Side-chain replacements in a nanobody modelled against YedF

The target was YedF, a bacterial sulfurtransferase-like protein of selenium metabolism, in a sequence that may represent a single domain. The site lay across strands and their neighbouring helices and loops, where hydrophobic side chains sat among charged ones. The structures were computed and every outcome was inferred from them, with nothing measured.

Target sequence: MPMPDSETVLLIPRYGMGNAEPDLQLKVMSTYLKLLDENNLLPAIICFYTEGVKLTVEGSPVLDVLQSLEAKGVRIIVCVNCLTYYDLSDKFRVGIECGLTDIIEAQWHASKVLSL

Starting nanobody: EVQLVESGGGLVRAGGSLRLSCAASLRPSRRYSYNYGWFRQDPGKEREFVAAISFLGYETSYPDSVKGRFTISKDNARNAVYLQMNNLKPEDTAVYYCAVGRRRRMSADNVDYWGQGTQVTVSS

Modelled complex:
């Protein structure tokens, strides 16, 4: 099944952006997402997997911005096996649970993939 | 917010085939995407999971009772989901419901929207 008109897919594998102290990683990730939302720089899909799924659950500092992006048509897909691994399934709050096959297909058919 | 309309139910002889369709209207929920499923129900019993397909369409799941006989598929252009049912048995007789939700493993408890249902009757 082809990707619907997707140009950009973002991959978020961490509870933060880049390699640095955890609080800096999280601050930069939060700012990045807020700036995407504020400037309407909208990827077609954002994929969360491994530690990144922690950003989609209750208590995450970016839930409001992710919900705003979703309301603007950004598709947010979240690795279900990763949520299960961290025992976070009951705390899942934004996006759609998907398997790794859906994440691979999103990456493979994107015109541009940015891994944060 | 989402309306689901099933079609394709009917009467069929055991061993036969039937194809169910589910057309989804996404107003005003057009900003939300869903995993899709089919459930079925005998009178007086809980709705039984029959099939699910992921949002992008690349992952499917089935219980052992229908695996190999039933196939779920999607047409994203039409916002439609299908259930191809082959080698039907009298025990497949039920009302079949289209369903959508955000969880990967669908159950009656986590479905966000249900269709009205379509009757499938399998005669010997």
């Amino acid at each position: 099944m082809p990707m619907p008109d997707s140009e950009t897919v973002l991959l978020i594998p961490r509870y933060g952006m880049g390699n640095a102290e955890p609080d800096l990683q999280l601050k930069v990730m939060s700012t990045y997402l807020k700036l995407l939302d504020e400037n309407n720089l909208l990827p077609a899909i954002i994929c969360f997997y491994t530690e990144g799924v922690k950003l989609t659950v209750e208590g995450s500092p970016v839930l409001d911005v992710l919900q705003s992006l979703e309301a603007k048509g950004v598709r947010i897909i979240v690795c279900v096996n990763c949520l299960t691994y961290y025992d976070l399934s009951d705390k899942f709050r934004v996006g759609i649970e998907c398997g790794l096959t859906d994440i691979i297909e999103a990456q493979w058919h994107a015109s541009k993939v940015l891994s944060l | 917010e989402v309306q689901l309309v099933e079609s394709g139910g009917g009467l069929v002889r055991a061993g036969g085939s039937l194809r169910l369709s589910c057309a989804a209207s996404l107003r005003p929920s057009r900003r939300y995407s869903y995993n899709y499923g089919w459930f079925r129900q005998d009178p007086g019993k809980e709705r039984e999971f029959v099939a699910a397909i992921s949002f992008l369409g690349y992952e499917t799941s089935y219980p052992d009772s229908v695996k190999g006989r039933f196939t779920i598929s999607k047409d994203n252009a039409r916002n439609a989901v299908y259930l191809q049912m082959n080698n039907l048995k009298p025990e497949d007789t039920a009302v079949y419901y289209c369903a959508v939700g955000r969880r990967r493993r669908m159950s009656a408890d986590n479905v966000d929207y249900w269709g009205q249902g379509t009757q499938v009757t399998v005669s010997s």

Residues are numbered sequentially along each chain, without an antibody numbering scheme. In the starting model, the binder's CDR1 reached target I96 and E97. CDR2 laid F55 against target R75, I77 and I96 and met the helix carrying T101 and D102, while CDR3 ran alongside target G95 to E97. A script chose the replacements, all in the binder, and applied each set to the best design so far.

In the first trial, Y58→A + E59→S + R104→L strengthened predicted binding and was carried forward. In CDR2, E59 had held a negative charge near target D102, whereas serine hydrogen-bonded to both T101 and D102. A58 gave up the tyrosine's packing on target E105 but added a backbone hydrogen bond to T101. In CDR3, L104 kept the backbone bond to target E97 and packed on C98 instead of V80. Relief of charge repulsion was a plausible contributor, although no replacement was tested alone.

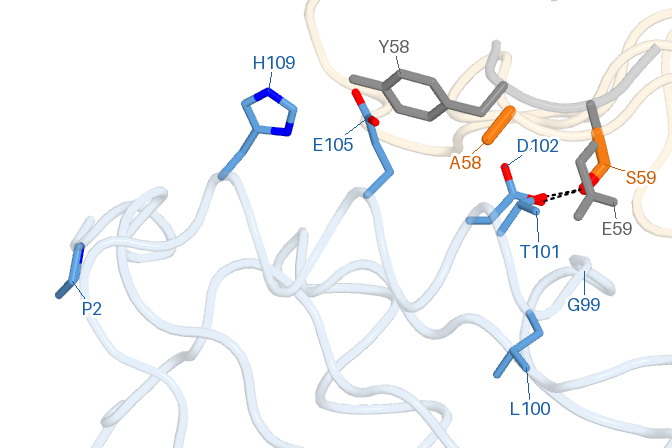
Y58→A and E59→S near target T101, D102 and E105, with old side chains in gray, new ones in orange and target residues in blue. Throughout, dashed lines are the polar contacts of just the one model drawn; the text counts only contacts that most of the models share.

S107→T left the ranking essentially unchanged and was not kept. Neither residue at this CDR3 position made steady contact with the target, so the added methyl group presumably had little to act on.

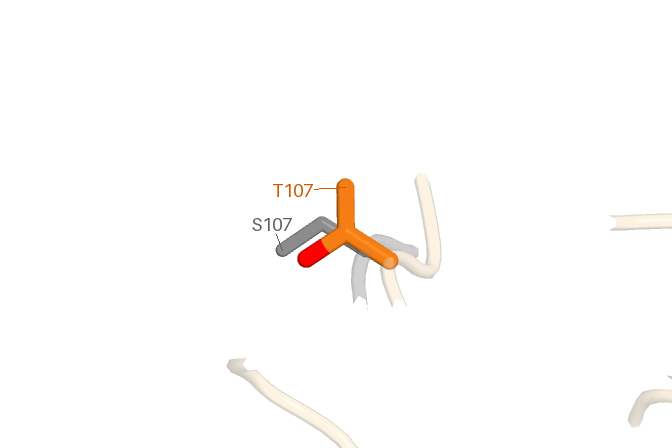
S107→T, with no target residue close enough to be drawn.

With S33→N, the design scored level with the best design so far, which stayed in place. The CDR1 serine had only grazed target R75 and I96, and the longer asparagine packed against R75 without evident benefit.

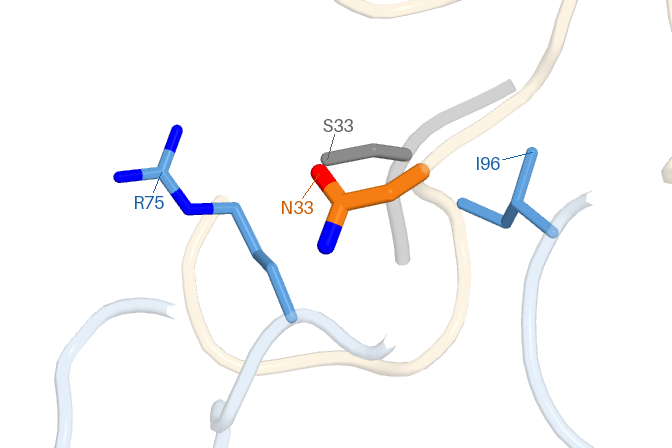
S33→N beside target R75 and I96.

Y36→V also made no appreciable difference and was set aside. Neither the aromatic ring nor the smaller valine engaged the target steadily from this CDR1 position.

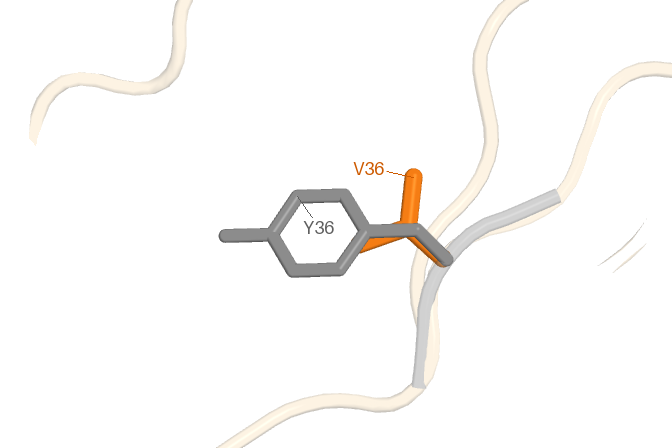
Y36→V, with no target residue near enough to show.

F55→Y + R102→Y ranked far lower and was rejected. Y55 retained the packing on target R75 and I96 and added I77. In CDR3, R102 had formed a salt bridge with target E70 and a hydrogen bond to the backbone of G95. Tyrosine lost both and packed on F92, keeping the backbone pairing with E97. Removing a positive charge from an acidic neighbourhood may have been costly, but the hydroxyl at position 55 could also have contributed.

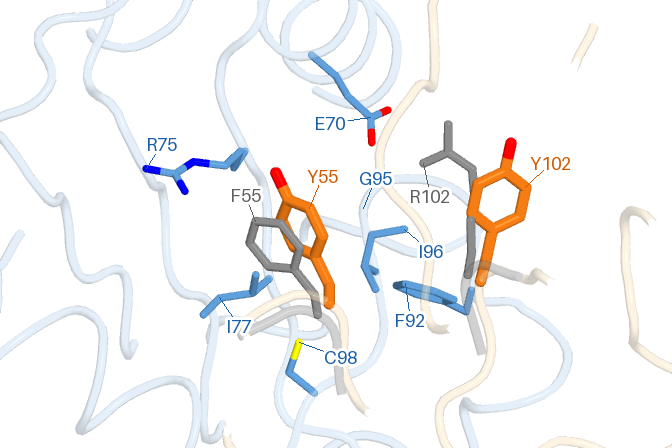
R102→Y and F55→Y among target E70, R75, I77, F92, G95 and I96.

Predicted binding was much weaker after R31→Q + S33→Y + N35→K, which was discarded. In CDR1, R31 had rested on target G73, S33 had brushed R75 and I96, and N35 had hydrogen-bonded to the backbone of E97. The variant could not be placed reliably, so crowding by the larger residues at 33 and 35 remained a conjecture.

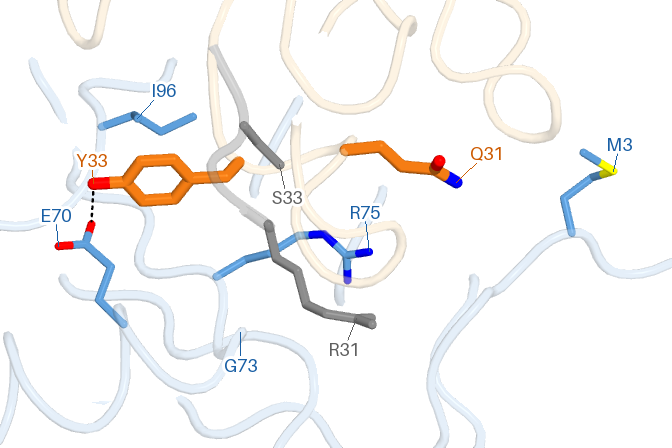
S33→Y and R31→Q near target G73, R75 and I96.

R31→I + L56→F ranked about the same and was not adopted. I31 packed on target G73 as arginine had. In CDR2, F56 extended the leucine's contact with target D102 to the hydrophobic I45 and I77, but binder A58 lost its backbone bond to D102. The gain and loss may have cancelled.

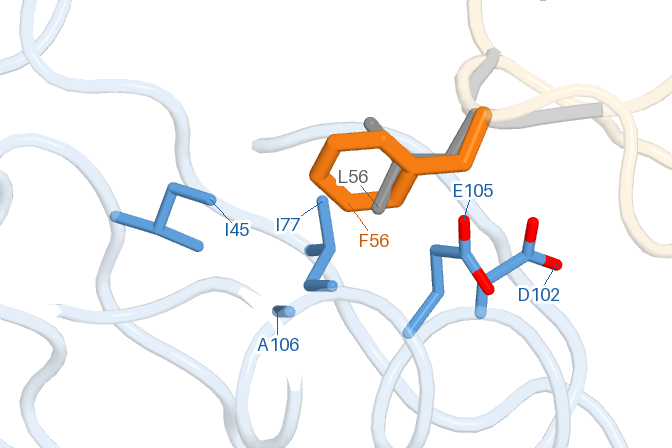
L56→F beside target I45, I77 and D102.

Y32→V + G57→H scored far below the best design so far and was dropped. Y32 had packed on target E70, and G57 in CDR2 had lain at the fringe of D102. No dependable pose emerged to explain the result. Glycine permits tight turns, so histidine may have distorted the loop, although the valine's part was unknown.

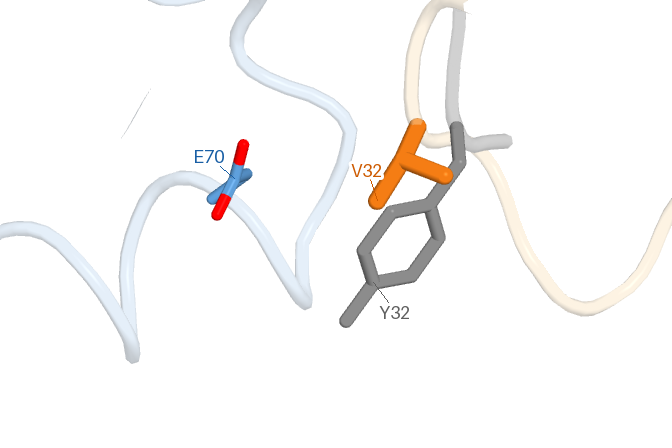
Y32→V near target E70, with the variant laid onto the earlier design's pose.

Y34→K + R102→K brought no clear change in rank and was not retained. Position 34 in CDR1 remained only lightly in touch with target I96. K102 preserved the backbone pairing with E97 but lost the links to E70 and G95, while binder S59 gained a bond to the backbone of G99 and R105 packed on V80. The salt bridge therefore appeared dispensable here, perhaps because lysine preserved the charge or the new contacts compensated.

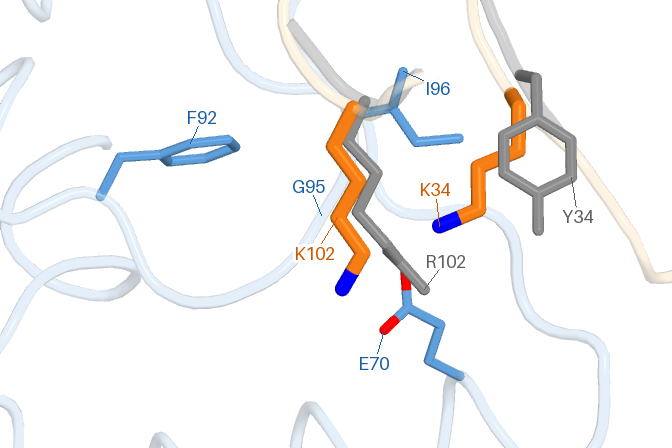
R102→K and Y34→K near target E70, F92, G95 and I96.

R103→N + L104→F likewise scored about level and was left behind. R103 had formed a salt bridge with target E97, bonded to the backbone of S89 and packed on F92, while L104 had engaged E97 and C98. Neither new residue held a steady contact, and the nanobody adopted a different pose, so the tie said little about their value in the original arrangement.

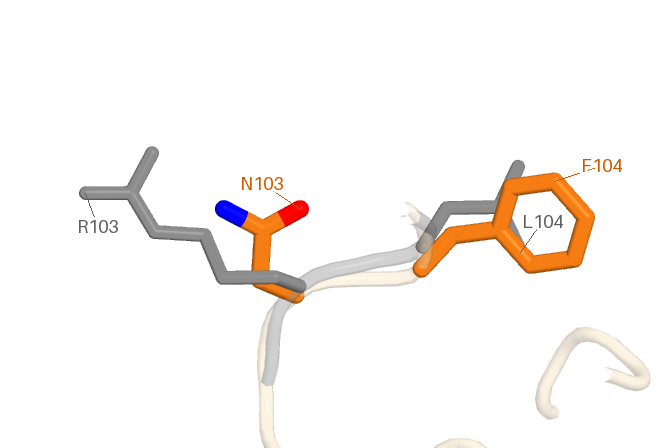
R103→N and L104→F, with the old binder laid onto the new pose and no target residue close enough to be drawn.

R30→E + Y32→R ranked higher and became the best design so far. Position 30 made no steady contact before or after, and R32 gave up the tyrosine's packing on target E70. Between them, binder R31 gained a hydrogen bond to the backbone of K72. CDR1 may have settled differently, but the replaced residues' own contacts did not explain the improvement.

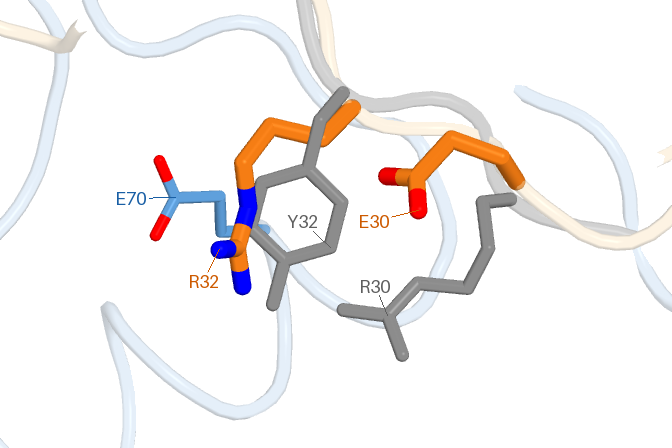
Y32→R and R30→E, with target E70.

R103→I weakened predicted binding and was rejected. Isoleucine still packed on target F92 and E97, but could supply neither the salt bridge to E97 nor the hydrogen bond to the S89 backbone. A new bridge between binder R32 and target E70 did not make up the difference. As a single replacement, this suggested that the arginine's charged tip mattered in this pose.

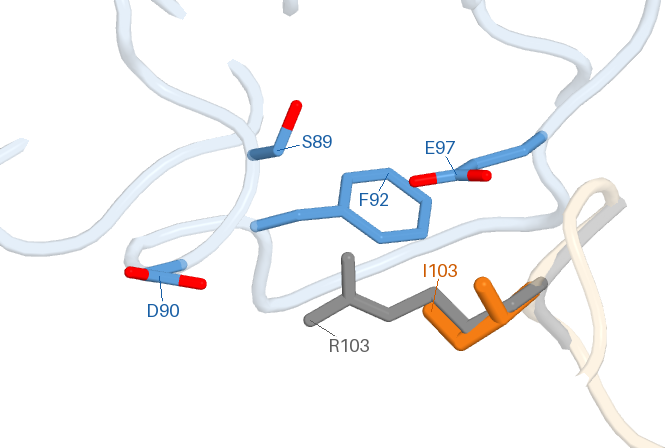
R103→I among target S89, D90, F92 and E97.

For G57→S + R102→I + R103→I, the ranking fell sharply and the variant was discarded. It removed the glycine near target D102 and the arginines that bridged to E70 and E97, and gave no trustworthy pose. R103→I had been unfavourable alone, and the other replacements probably deepened the loss, in unknown shares.

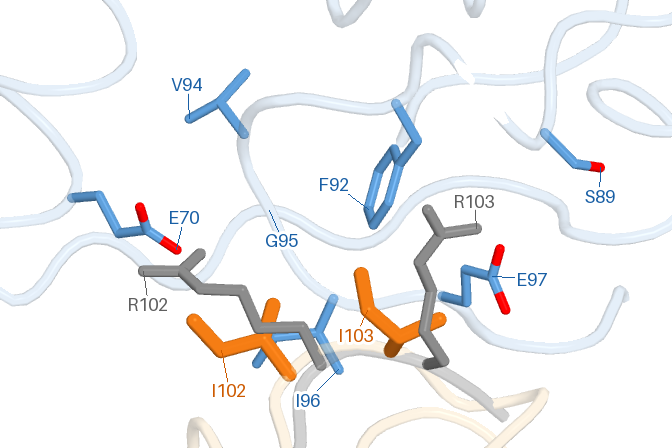
R102→I and R103→I near target E70, S89, F92 and E97, with the variant laid onto the earlier design's pose.

S33→T + S59→L scored far lower and was not kept. T33 packed on target R75, much as asparagine had without penalty. L59 exchanged the serine's hydrogen bonds to target T101 and D102 for packing on G99 and T101. Binder L56 gained packing on E105 and A106, but A58 lost its bond to T101 and R105 its bond to N81. A bulky nonpolar residue at 59 was the likelier cause, though it was not isolated.

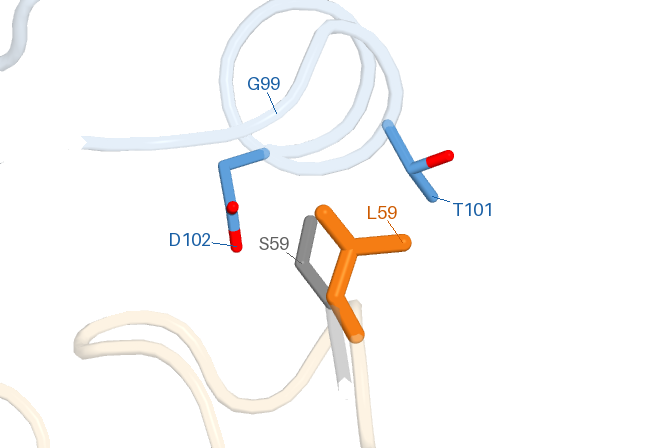
S59→L beside target G99, T101 and D102.

Much weaker predicted binding followed R102→H + L104→K, which was also rejected. H102 kept the backbone pairing with target E97 and packed on F92, but lost E70 and G95. K104 widened its packing to target V80 and G99, yet in CDR2, S59 lost its bonds to T101 and D102, and A58 its bond to T101. The extra packing apparently did not compensate for these polar losses.

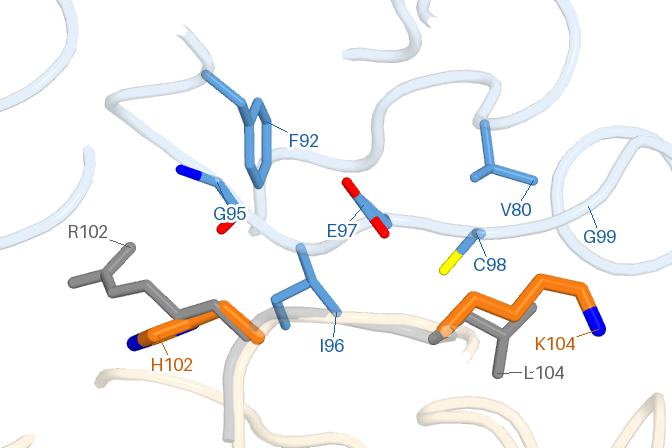
L104→K and R102→H near target V80, F92, G95, E97, C98 and G99.

F55→Y + S59→R ranked far below the best design so far and was dropped. Y55 added a hydrogen bond to target R75 and packing on C98, and binder R32 bridged to E70. R59, however, only skimmed target V80, G99, T101 and D102, losing the serine's hydrogen bonds. Arginine may have been too long despite its complementary charge, although Y55 had also appeared in an earlier large decline.

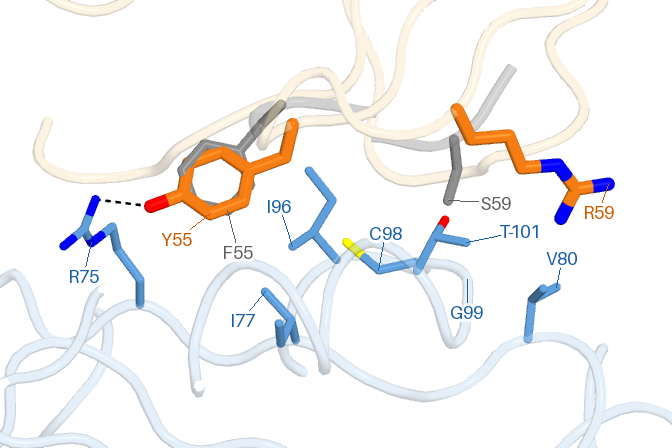
F55→Y and S59→R near target R75, I77, I96, G99 and T101.

F55→G gave stronger predicted binding and was carried forward. The ring had packed on target R75, I77 and I96, whereas glycine made only slight contact with R75 and I96. Binder L56 now packed on R75 and I77, and N35 on I96, although R31 lost its hold on K72 and G73. Removing the ring may have let its neighbours fit better, or given CDR2 useful backbone freedom.

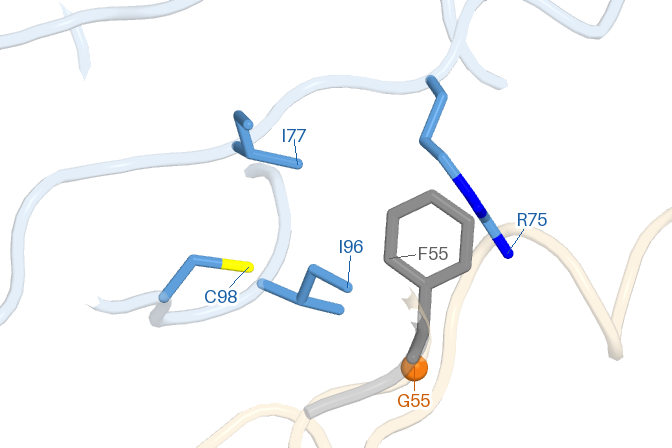
F55→G beside target R75, I77, I96 and C98.

S29→D + R32→N scored above that design and replaced it. D29 packed on target A71, where serine had made no steady contact. N32 kept the hydrogen bond to the G73 backbone that R32 had by then acquired, and also bonded to and packed on R75. Binder R31 regained its bond to K72, and L56 shifted from I77 to I45. A neutral amide plausibly suited the positive R75 better than arginine did, but the two replacements were not separated.

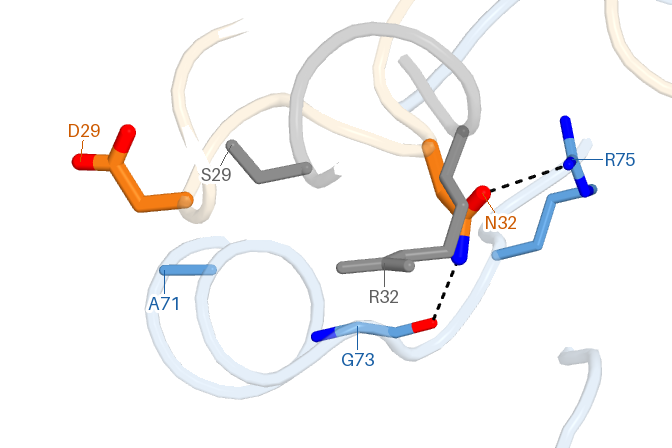
R32→N and S29→D near target A71, G73 and R75.

D29→M + R102→L ranked much lower and was rejected. M29 lost the contact with target A71, and L102 retained only the backbone pairing with E97. Binder R31 left K72 and took over the links to E70 and G95, while N32 lost its bond to R75. CDR1 thus seemed to fill the arginine's vacated role at the expense of its own contacts.

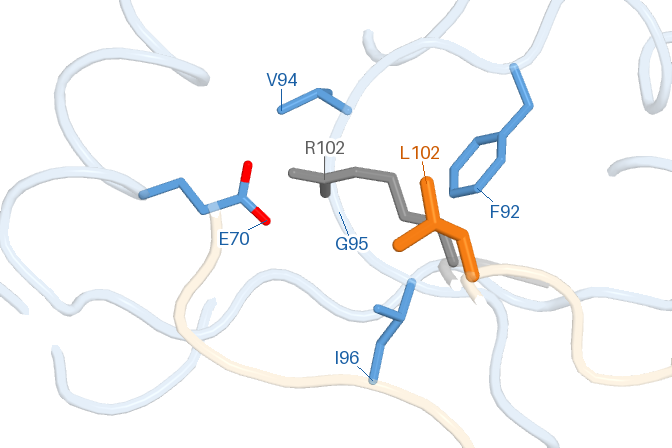
R102→L among target E70, F92, G95 and I96.

The best design overall was the one produced by S29→D + R32→N. Relative to the start it carried S29→D + R30→E + Y32→N + F55→G + Y58→A + E59→S + R104→L. It ranked far higher than the starting nanobody, and its interface was predicted with confidence.

Final nanobody: EVQLVESGGGLVRAGGSLRLSCAASLRPDERNSYNYGWFRQDPGKEREFVAAISGLGASTSYPDSVKGRFTISKDNARNAVYLQMNNLKPEDTAVYYCAVGRRLRMSADNVDYWGQGTQVTVSS

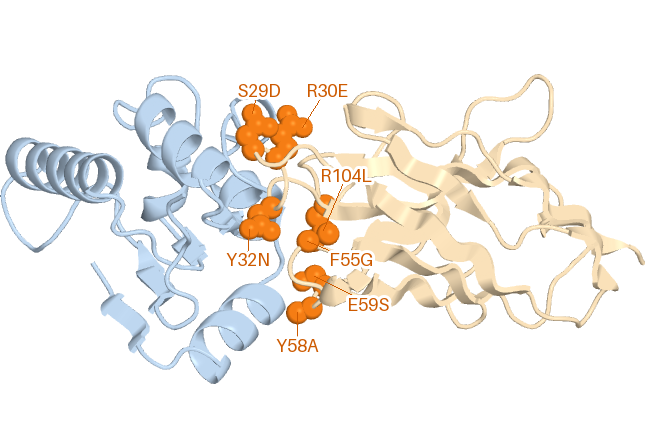
The whole final complex, with the target in pale blue, the binder in pale orange and side chains that differ from the start as orange spheres.

The predictions favoured a binder that paired its backbone with target E97 through positions 102 and 104, with leucine at 104 packing on C98 and N35 bonding to the E97 backbone. Arginine was preferred at binder 103, facing target E97, S89 and F92. Position 102, near target E70, appeared to need a long, positive side chain: lysine was tolerated, whereas every variant with tyrosine, isoleucine, histidine or leucine there ranked far lower, always alongside other replacements.

Against target T101 and D102, the models favoured small residues, with alanine at binder 58 and hydrogen-bonding serines at 54 and 59. Glycine at 55 outranked phenylalanine, leaving L56 to pack on target I45 and R75. Along target A71 to R75, the preferred CDR1 combined D29, R31 and a neutral hydrogen-bonding residue at 32. On less direct evidence, the predictions argued against an acidic or bulky residue at binder 59, tyrosine at 55, any substitute for G57, and enlarging 33 and 35 together.